The site on enamine deaminase RidA poses a mixed chemical problem: its largely helical surface puts charged arginines and glutamates right beside proline, leucine, alanine and phenylalanine. A binder has to cover nonpolar surface without stripping water from charges that it cannot pair.

The target sequence is: MTKRAIVPPEFRAAAEQLKMSPAIVSGDHVFLTGVTGSDAQGHMPGDPETQIRNAFEKIGLVLRAGGLTFRSVVEMTTYHVGLRDHFDLFDAIRLECFSEPYPAWTAVEVAGLRREGAIVEIRVIASNDPGG

The starting design, an 83-residue minibinder, is: RKMYEYLLDADDPDDARKVVEEAAEEALEEAGGAPVTLIVGISNKPLGLSEDDAEKLAKEIVSEVEAEYPDVKRALVVFNNNR

A model of the two together, with the target as the first chain:
């Protein structure tokens, strides 16, 4: 039983520098790293909607690099700074990405995220379907 | 801007360009003139490209799509070796 990394080219330099994988395939599941809404230049947008959309776009790219989709996601954990200020917005954008059956979801308020200025970090686990 | 995502198959590099262009057109039609983000995964299994060649082709396709379709404000293309 082995694990395999999924490293889209866009994430290669960061993965090497930070010594971490954008995603790891282990058995029937794929575990993605937590994703914030920084842009392609590494800057954190001030606009909450832009951060949330950027985070989901990055998740979508990693999933596609593994041949997976948002329909493959079985669990999502979201970490928010200012959860009550942005939850309705986050929930609306989340529903653009997912359909029934929805992934299991936990959303929590945190005192801060490692990336300065981040208002959200999203971590997902996907099924490595179809291979049971 | 709304995200549109696809998993596509292609038989060769020219076909890969074509299927991504078709996906861009479909996304823009569905968006009704609003700008979009396009995310495309392409199976590398029929193509058999090296990692370097797949990355080069992906960058070429992104550049071509963004130039040809101004309302695709961001295109993200990646090749995968799924089974």
């Amino acid at each position: 039983m082995t694990k395999r990394a999924i490293v889209p080219p866009e994430f290669r330099a960061a993965a090497e520098q930070l010594k971490m994988s954008p995603a790891i395939v282990s058995g029937d599941h794929v575990f993605l790293t937590g994703v914030t809404g920084s842009d392609a230049q590494g800057h954190m947008p001030g606009d909450p909607e832009t951060q949330i959309r950027n985070a989901f776009e990055k998740i979508g790219l990693v999933l596609r690099a593994g041949g997976l989709t948002f329909r493959s996601v079985v669990e999502m954990t979201t970490y928010h700074v200012g959860l009550r200020d942005h939850f309705d917005l986050f929930d609306a954008i989340r529903l653009e990405c997912f359909s029934e059956p929805y992934p299991a979801w936990t959303a929590v308020e945190v005192a801060g995220l490692r990336r300065e200025g981040a208002i959200v970090e999203i971590r997902v686990i996907a099924s490595n379907d179809p291979g049971g | 801007r709304k995200m549109y995502e696809y998993l596509l198959d292609a038989d060769d590099p020219d076909d890969a360009r074509k299927v991504v262009e078709e996906a861009a057109e479909e996304a823009l039609e569905e968006a009704g003139g609003a700008p979009v983000t396009l995310i495309v995964g392409i199976s590398n299994k029929p193509l058999g490209l090296s990692e370097d060649d797949a990355e080069k082709l992906a960058k070429e396709i992104v550049s071509e799509v963004e130039a040809e379709y101004p309302d695709v404000k961001r295109a993200l293309v990646v090749f995968n070796n799924n089974r």

All structures and binding outcomes here are computed, not measured. Each variant is built on the best design so far, which I call the reference, and is compared with it. Residues belong to the binder unless marked as the target's.

With p.Leu7Phe, the binder is expected to bind less tightly. Leu7, on strand 1, rests against target Arg64, Gly67, Leu68 and Thr69. The variant cannot be placed reliably on the target, so it is only an inference that a rigid ring fits this spot less well than leucine.

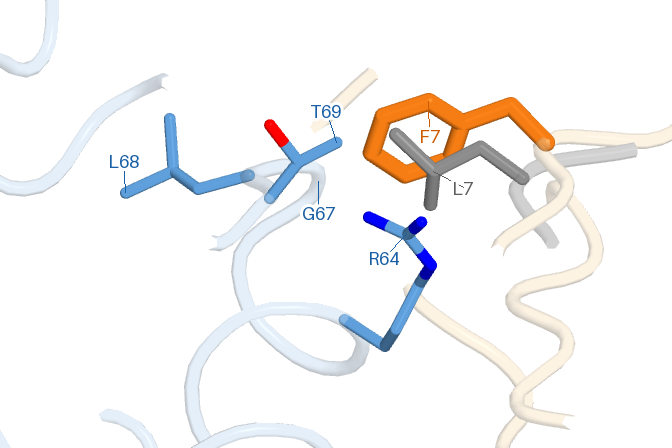
Close-up of p.Leu7Phe, with the old side chain gray, the new one orange, and target Arg64, Gly67, Leu68 and Thr69 blue. In every panel, a dashed line is a polar contact in that particular model; the discussion ignores those that don't recur across predictions.

With p.Ile39Trp in place, predicted binding is far weaker than for the reference. Ile39, on strand 2, lies against target Glu57 and Gly60, and the variant has no dependable binding mode. Glycine lets a partner come very close to a helix, which probably leaves too little room for an indole.

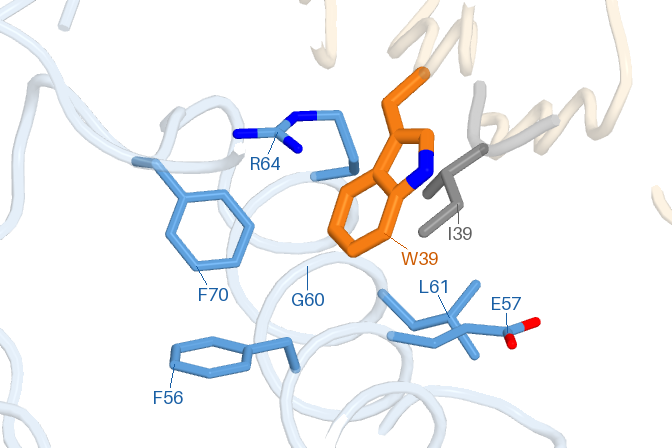
The p.Ile39Trp change near target Glu57, Gly60, Leu61 and Arg64.

The change p.Glu51Tyr is worth a look, because it is predicted to improve binding greatly. Glu51, on helix 2, forms a salt bridge with target Arg12. Tyrosine instead lies against target Pro9 and Arg12 and hydrogen-bonds to the backbone of target Val7. A ring with a polar tip plausibly suits this patch by covering proline while reaching an exposed peptide group. Arg1 also gains a backbone hydrogen bond with target Arg53. This variant becomes the reference.

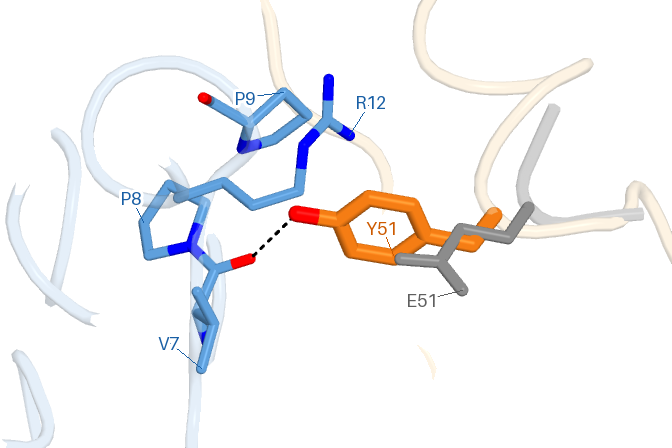
The p.Glu51Tyr change near target Val7, Pro8, Pro9 and Arg12.

In the model, p.Leu7Gln, p.Val40Ile, p.Glu55Asp and p.Val78Ile together render the binder stickier toward the target. Gln7 trades leucine's packing for a hydrogen bond to target Arg64, which Ile40 just grazes. Asp55, on helix 2, stays against target Pro9 but lacks the salt bridge to target Arg12. On strand 3, Ile78 keeps valine's contacts with target Leu61, Arg64 and Ala65 and also reaches target Pro8. Meanwhile, Glu5 stops packing against target Arg64, Tyr6 loses its backbone hydrogen bond to that residue, and Ile39 leaves target Glu57. The extra nonpolar reach at position 78 may help, but no single change can be credited. All four carry forward.

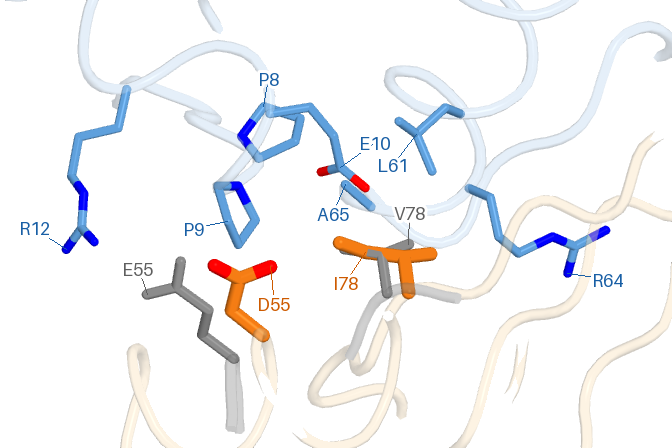
The p.Val78Ile and p.Glu55Asp changes near target Pro8, Pro9, Arg12, Leu61 and Ala65.

With p.Glu5Val, p.Ile40Tyr, p.Leu76Lys and p.Asn80Ala, the binder is expected to bind much less tightly. In the reference, Glu5 pairs with target Arg64, Asn80 hydrogen-bonds to that arginine's backbone, Ile40 grazes it, and Leu76 covers target Glu57 and Leu61. No trustworthy complex emerges for the variant. Losing polar partners, adding bulk and putting a charge against leucine could each contribute.

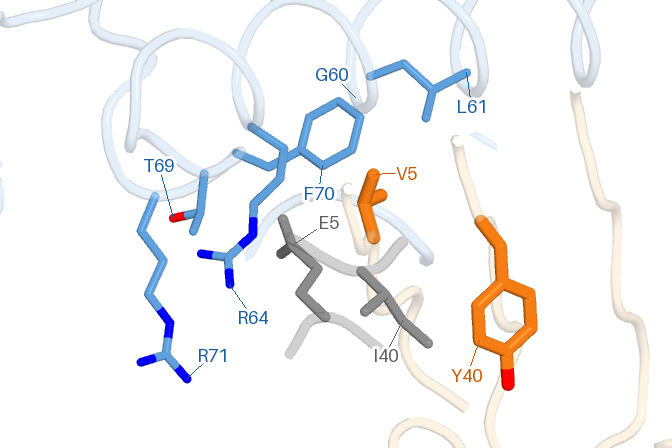
The p.Glu5Val and p.Ile40Tyr changes near target Leu61, Arg64 and Phe70.

With p.Glu5Ile in place, computed binding is weaker than for the reference. This strand 1 position gives up its salt bridge to target Arg64 for contact with target Phe70, while Ile39 regains target Glu57. The added packing apparently does not repay the lost charge pair.

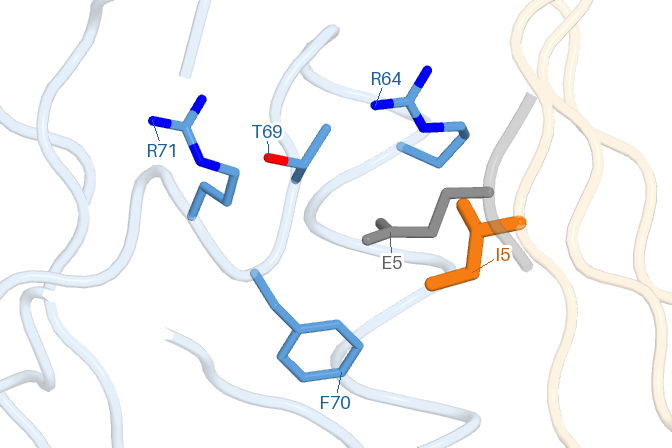
The p.Glu5Ile change near target Arg64 and Phe70.

The change p.Ile78Trp deserves a look, because it is predicted to impair binding severely. Ile78 nestles among target Pro8, Leu61, Arg64 and Ala65. Tryptophan is probably too large for that space, though the variant's placement is too uncertain to confirm a clash.

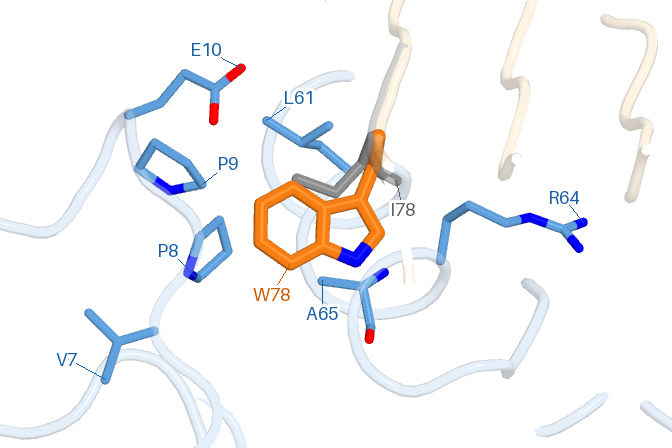
The p.Ile78Trp variant laid onto the reference pose, near target Pro8, Leu61, Arg64 and Ala65.

As modelled, p.Tyr51Ile renders the binder far less sticky. Isoleucine only brushes target Arg12, losing both the hydrogen bond to target Val7 and the packing against target Pro9. Neighbouring Asp52 also loses a salt bridge to target Arg12, although Arg1 gains a hydrogen bond to target Asn54. Hydrophobicity alone seems no substitute for tyrosine's reach, flat face and hydroxyl.

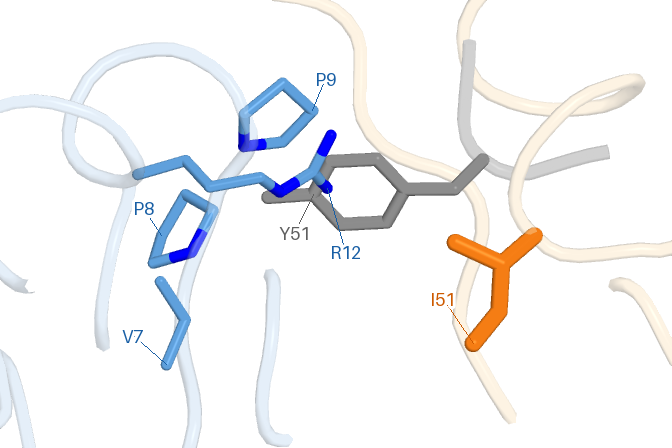
The p.Tyr51Ile change near target Val7, Pro9 and Arg12.

With p.Arg74Lys, the binder is expected to bind more tightly. Arg74, on strand 3, lies against target Glu57 and forms a salt bridge with it. Lysine keeps both interactions and adds a hydrogen bond to target Asn54, perhaps because its compact ammonium group fits between the two partners. Ile39 also recovers contact with target Glu57, and Arg1 no longer holds its positive charge close to target Arg53. This variant becomes the reference.

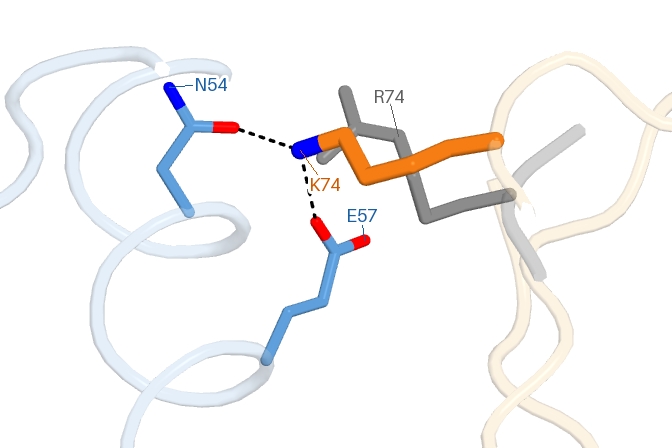
The p.Arg74Lys change near target Asn54 and Glu57.

With p.Arg1Lys, p.Lys2Tyr, p.Asp52Ser and p.Ile78Met in place, predicted binding is far weaker than for the reference. Before the changes, Arg1 has a backbone hydrogen bond with target Arg53, and Lys2 skims target Arg53 and Glu96. Serine cannot keep Asp52's salt bridge to target Arg12, and flexible methionine may fill Ile78's niche less well. Without a credible complex, the cause stays unresolved.

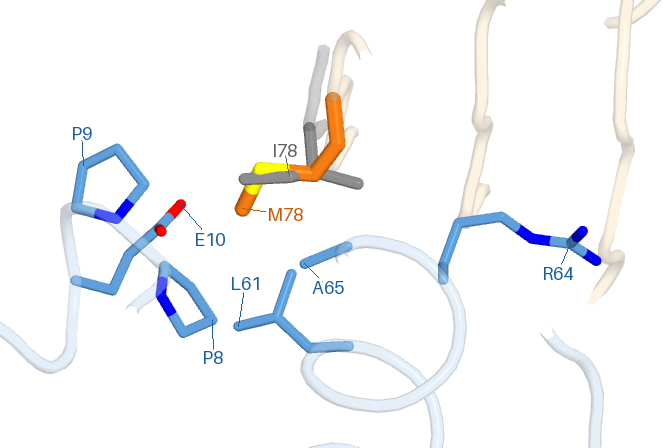
The p.Ile78Met change near target Pro8, Leu61, Arg64 and Ala65.

The set p.Met3Ile, p.Ile39Trp, p.Pro46Gly and p.Tyr51Gly is worth a look, because it sharply impairs modelled binding. In the reference, Met3 on strand 1 touches target Glu57 and Phe70, while loop residue Pro46 has no lasting target contact. The variant finds no reliable position. Removing the tyrosine ring and adding a tryptophan already disfavored on its own are both plausible causes.

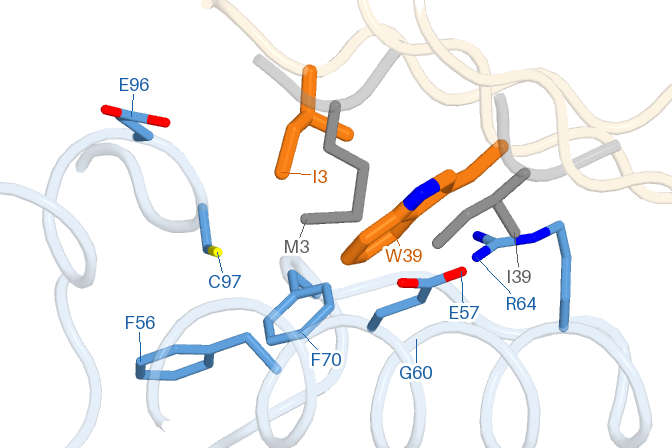
The p.Ile39Trp and p.Met3Ile changes near target Glu57, Gly60, Arg64 and Phe70.

In the prediction, p.Met3Ile, p.Tyr4Ile, p.Ile39Trp and p.Asp55Glu render the binder far less sticky. Tyr4 makes no consistent target contact in the reference, Asp55 touches target Pro9, and the variant's contacts cannot be assigned. Tyr51 is intact this time, so suspicion falls on Trp39 crowding target Glu57, Gly60 and Arg64, without clearing the other changes.

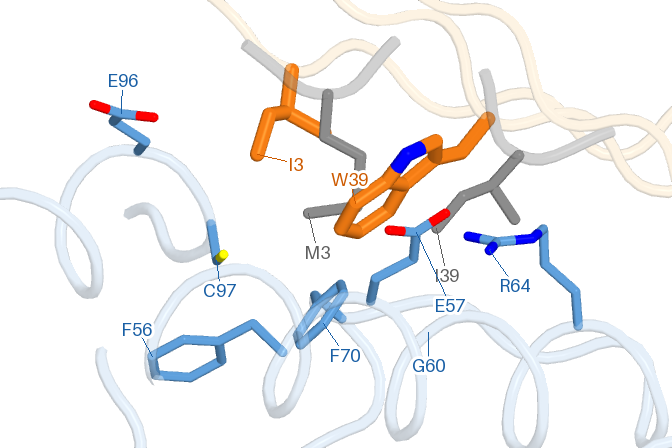
The p.Ile39Trp and p.Met3Ile changes beside target Phe56, Glu57, Gly60 and Phe70.

With p.Ile78Lys, the binder is expected to bind much less tightly. No convincing complex results, but lysine would bring a positive charge into isoleucine's largely nonpolar niche, beside target Arg64. The cost of shedding water and the repulsion of like charges are likely explanations.

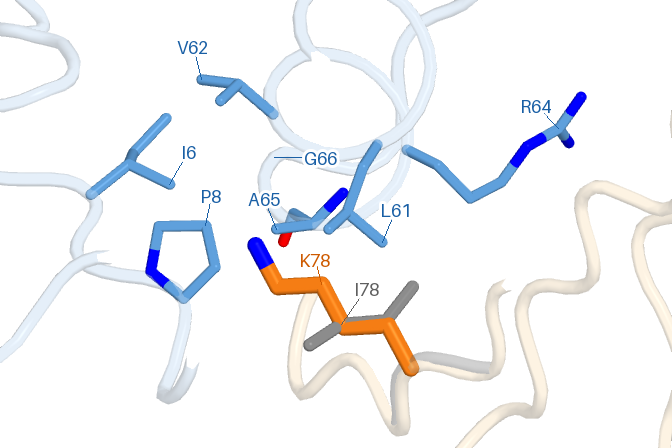
The p.Ile78Lys variant laid onto the reference pose, near target Pro8, Leu61, Arg64 and Ala65.

With p.Gln7Tyr in place, computed binding is far weaker than for the reference. Glutamine's hydrogen bond to target Arg64 gives way to a glancing contact. New packing of Met3 against target Cys97 and Ile78 against target Pro9 does not compensate. Taken with the phenylalanine variant, this suggests that position 7 accommodates aromatic rings poorly.

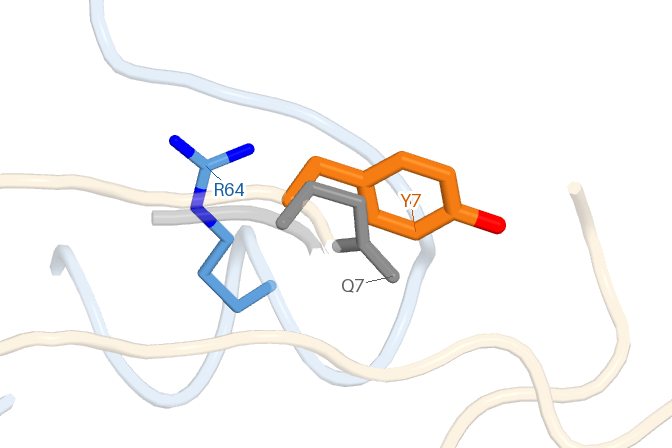
The p.Gln7Tyr change near target Arg64.

The combination of p.Glu5Asp, p.Gln7Arg, p.Tyr51Ser and p.Leu76Phe merits a look, because it is predicted to impair binding greatly. Asp5 keeps the salt bridge to target Arg64 but loses target Phe70, and Arg7 merely skims target Arg64 and Pro130. Phe76 stays on target Leu61 while exchanging target Glu57 for target Glu10. Ser51 makes no lasting contact, and Asp52 and Asp55 lose their partners too. Helix 2 thus seems to lose its hold, which small gains at Asn80 and Arg83 do not offset.

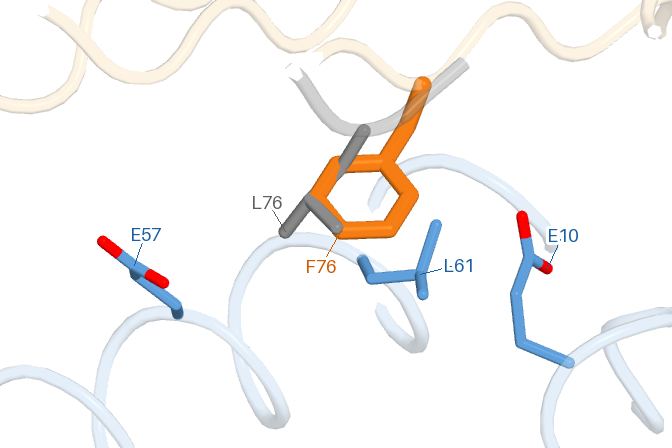
The p.Leu76Phe change near target Glu10, Glu57 and Leu61.

In the model, p.Tyr51Gly renders the binder far less sticky. Glycine retains none of tyrosine's contacts with target Val7, Pro9 and Arg12, although Ile78 now reaches target Pro9. Asp52 again loses its salt bridge to target Arg12, suggesting that the ring also helps hold that pair together.

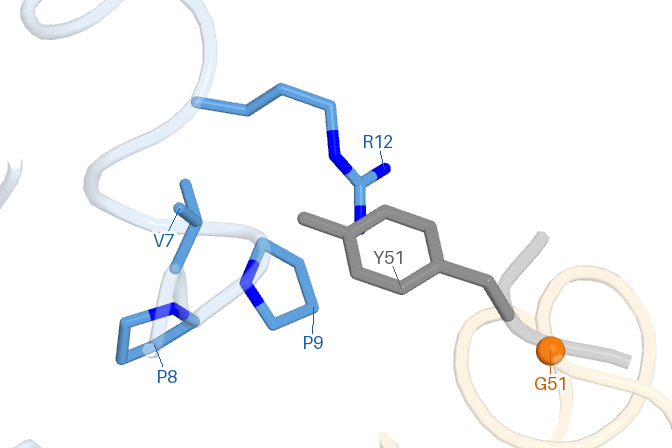
The p.Tyr51Gly change near target Val7, Pro9 and Arg12.

With p.Tyr6Ser, the binder is expected to bind about as tightly as the reference. Either residue at this strand 1 position only brushes target Arg64, so the ring appears to add little to the interface. Met3 picks up target Phe56 and Arg83 picks up target Pro130, with no clear benefit. The change is not kept.

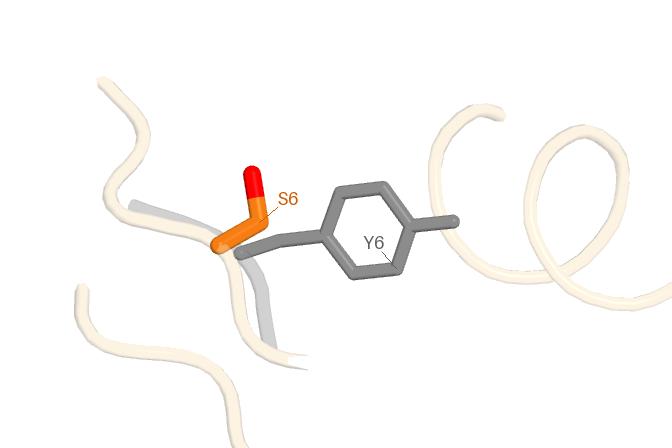
The p.Tyr6Ser change, with no target residue close enough to be drawn.

The best design overall carries p.Leu7Gln, p.Val40Ile, p.Glu51Tyr, p.Glu55Asp, p.Arg74Lys and p.Val78Ile. It is predicted to bind far better than the starting design, and its interface is modelled with confidence.

Its sequence is: RKMYEYQLDADDPDDARKVVEEAAEEALEEAGGAPVTLIIGISNKPLGLSYDDADKLAKEIVSEVEAEYPDVKKALVIFNNNR

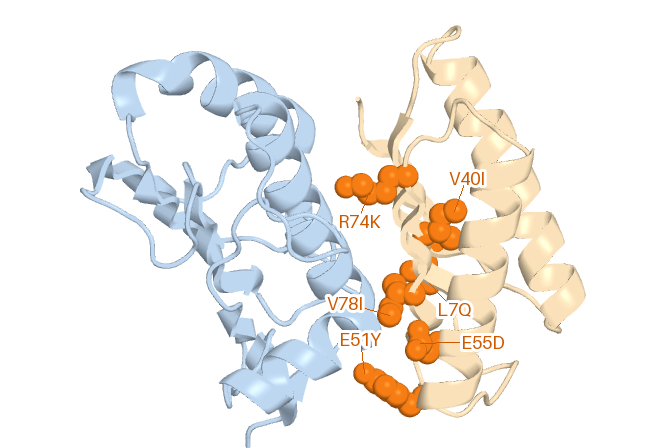
The whole final complex, with the target pale blue, the binder pale orange, and side chains that differ from the start as orange spheres.

For this target, the predictions favor tyrosine at binder position 51, covering target Pro9 and Arg12 and bonding to the backbone of target Val7, with Asp52 alongside to pair with the arginine. Across the strands they favor medium-sized aliphatic side chains: Ile39 over target Gly60, Leu76 on target Leu61, and Ile78 among target Pro8, Leu61, Arg64 and Ala65. Around that packing they favor matched polar groups, with Lys74 bridging target Asn54 and Glu57, Thr37 bonding to the same glutamate, and Glu5, Gln7 and Asn80 engaging target Arg64. The case for Thr37, Asp52, Leu76 and Asn80 rests mainly on contacts, since none is changed alone. The predictions argue against aromatics at position 7, tryptophan at 39 or 78, lysine at 78, a nonpolar replacement for Glu5, and a small or aliphatic residue in place of Tyr51.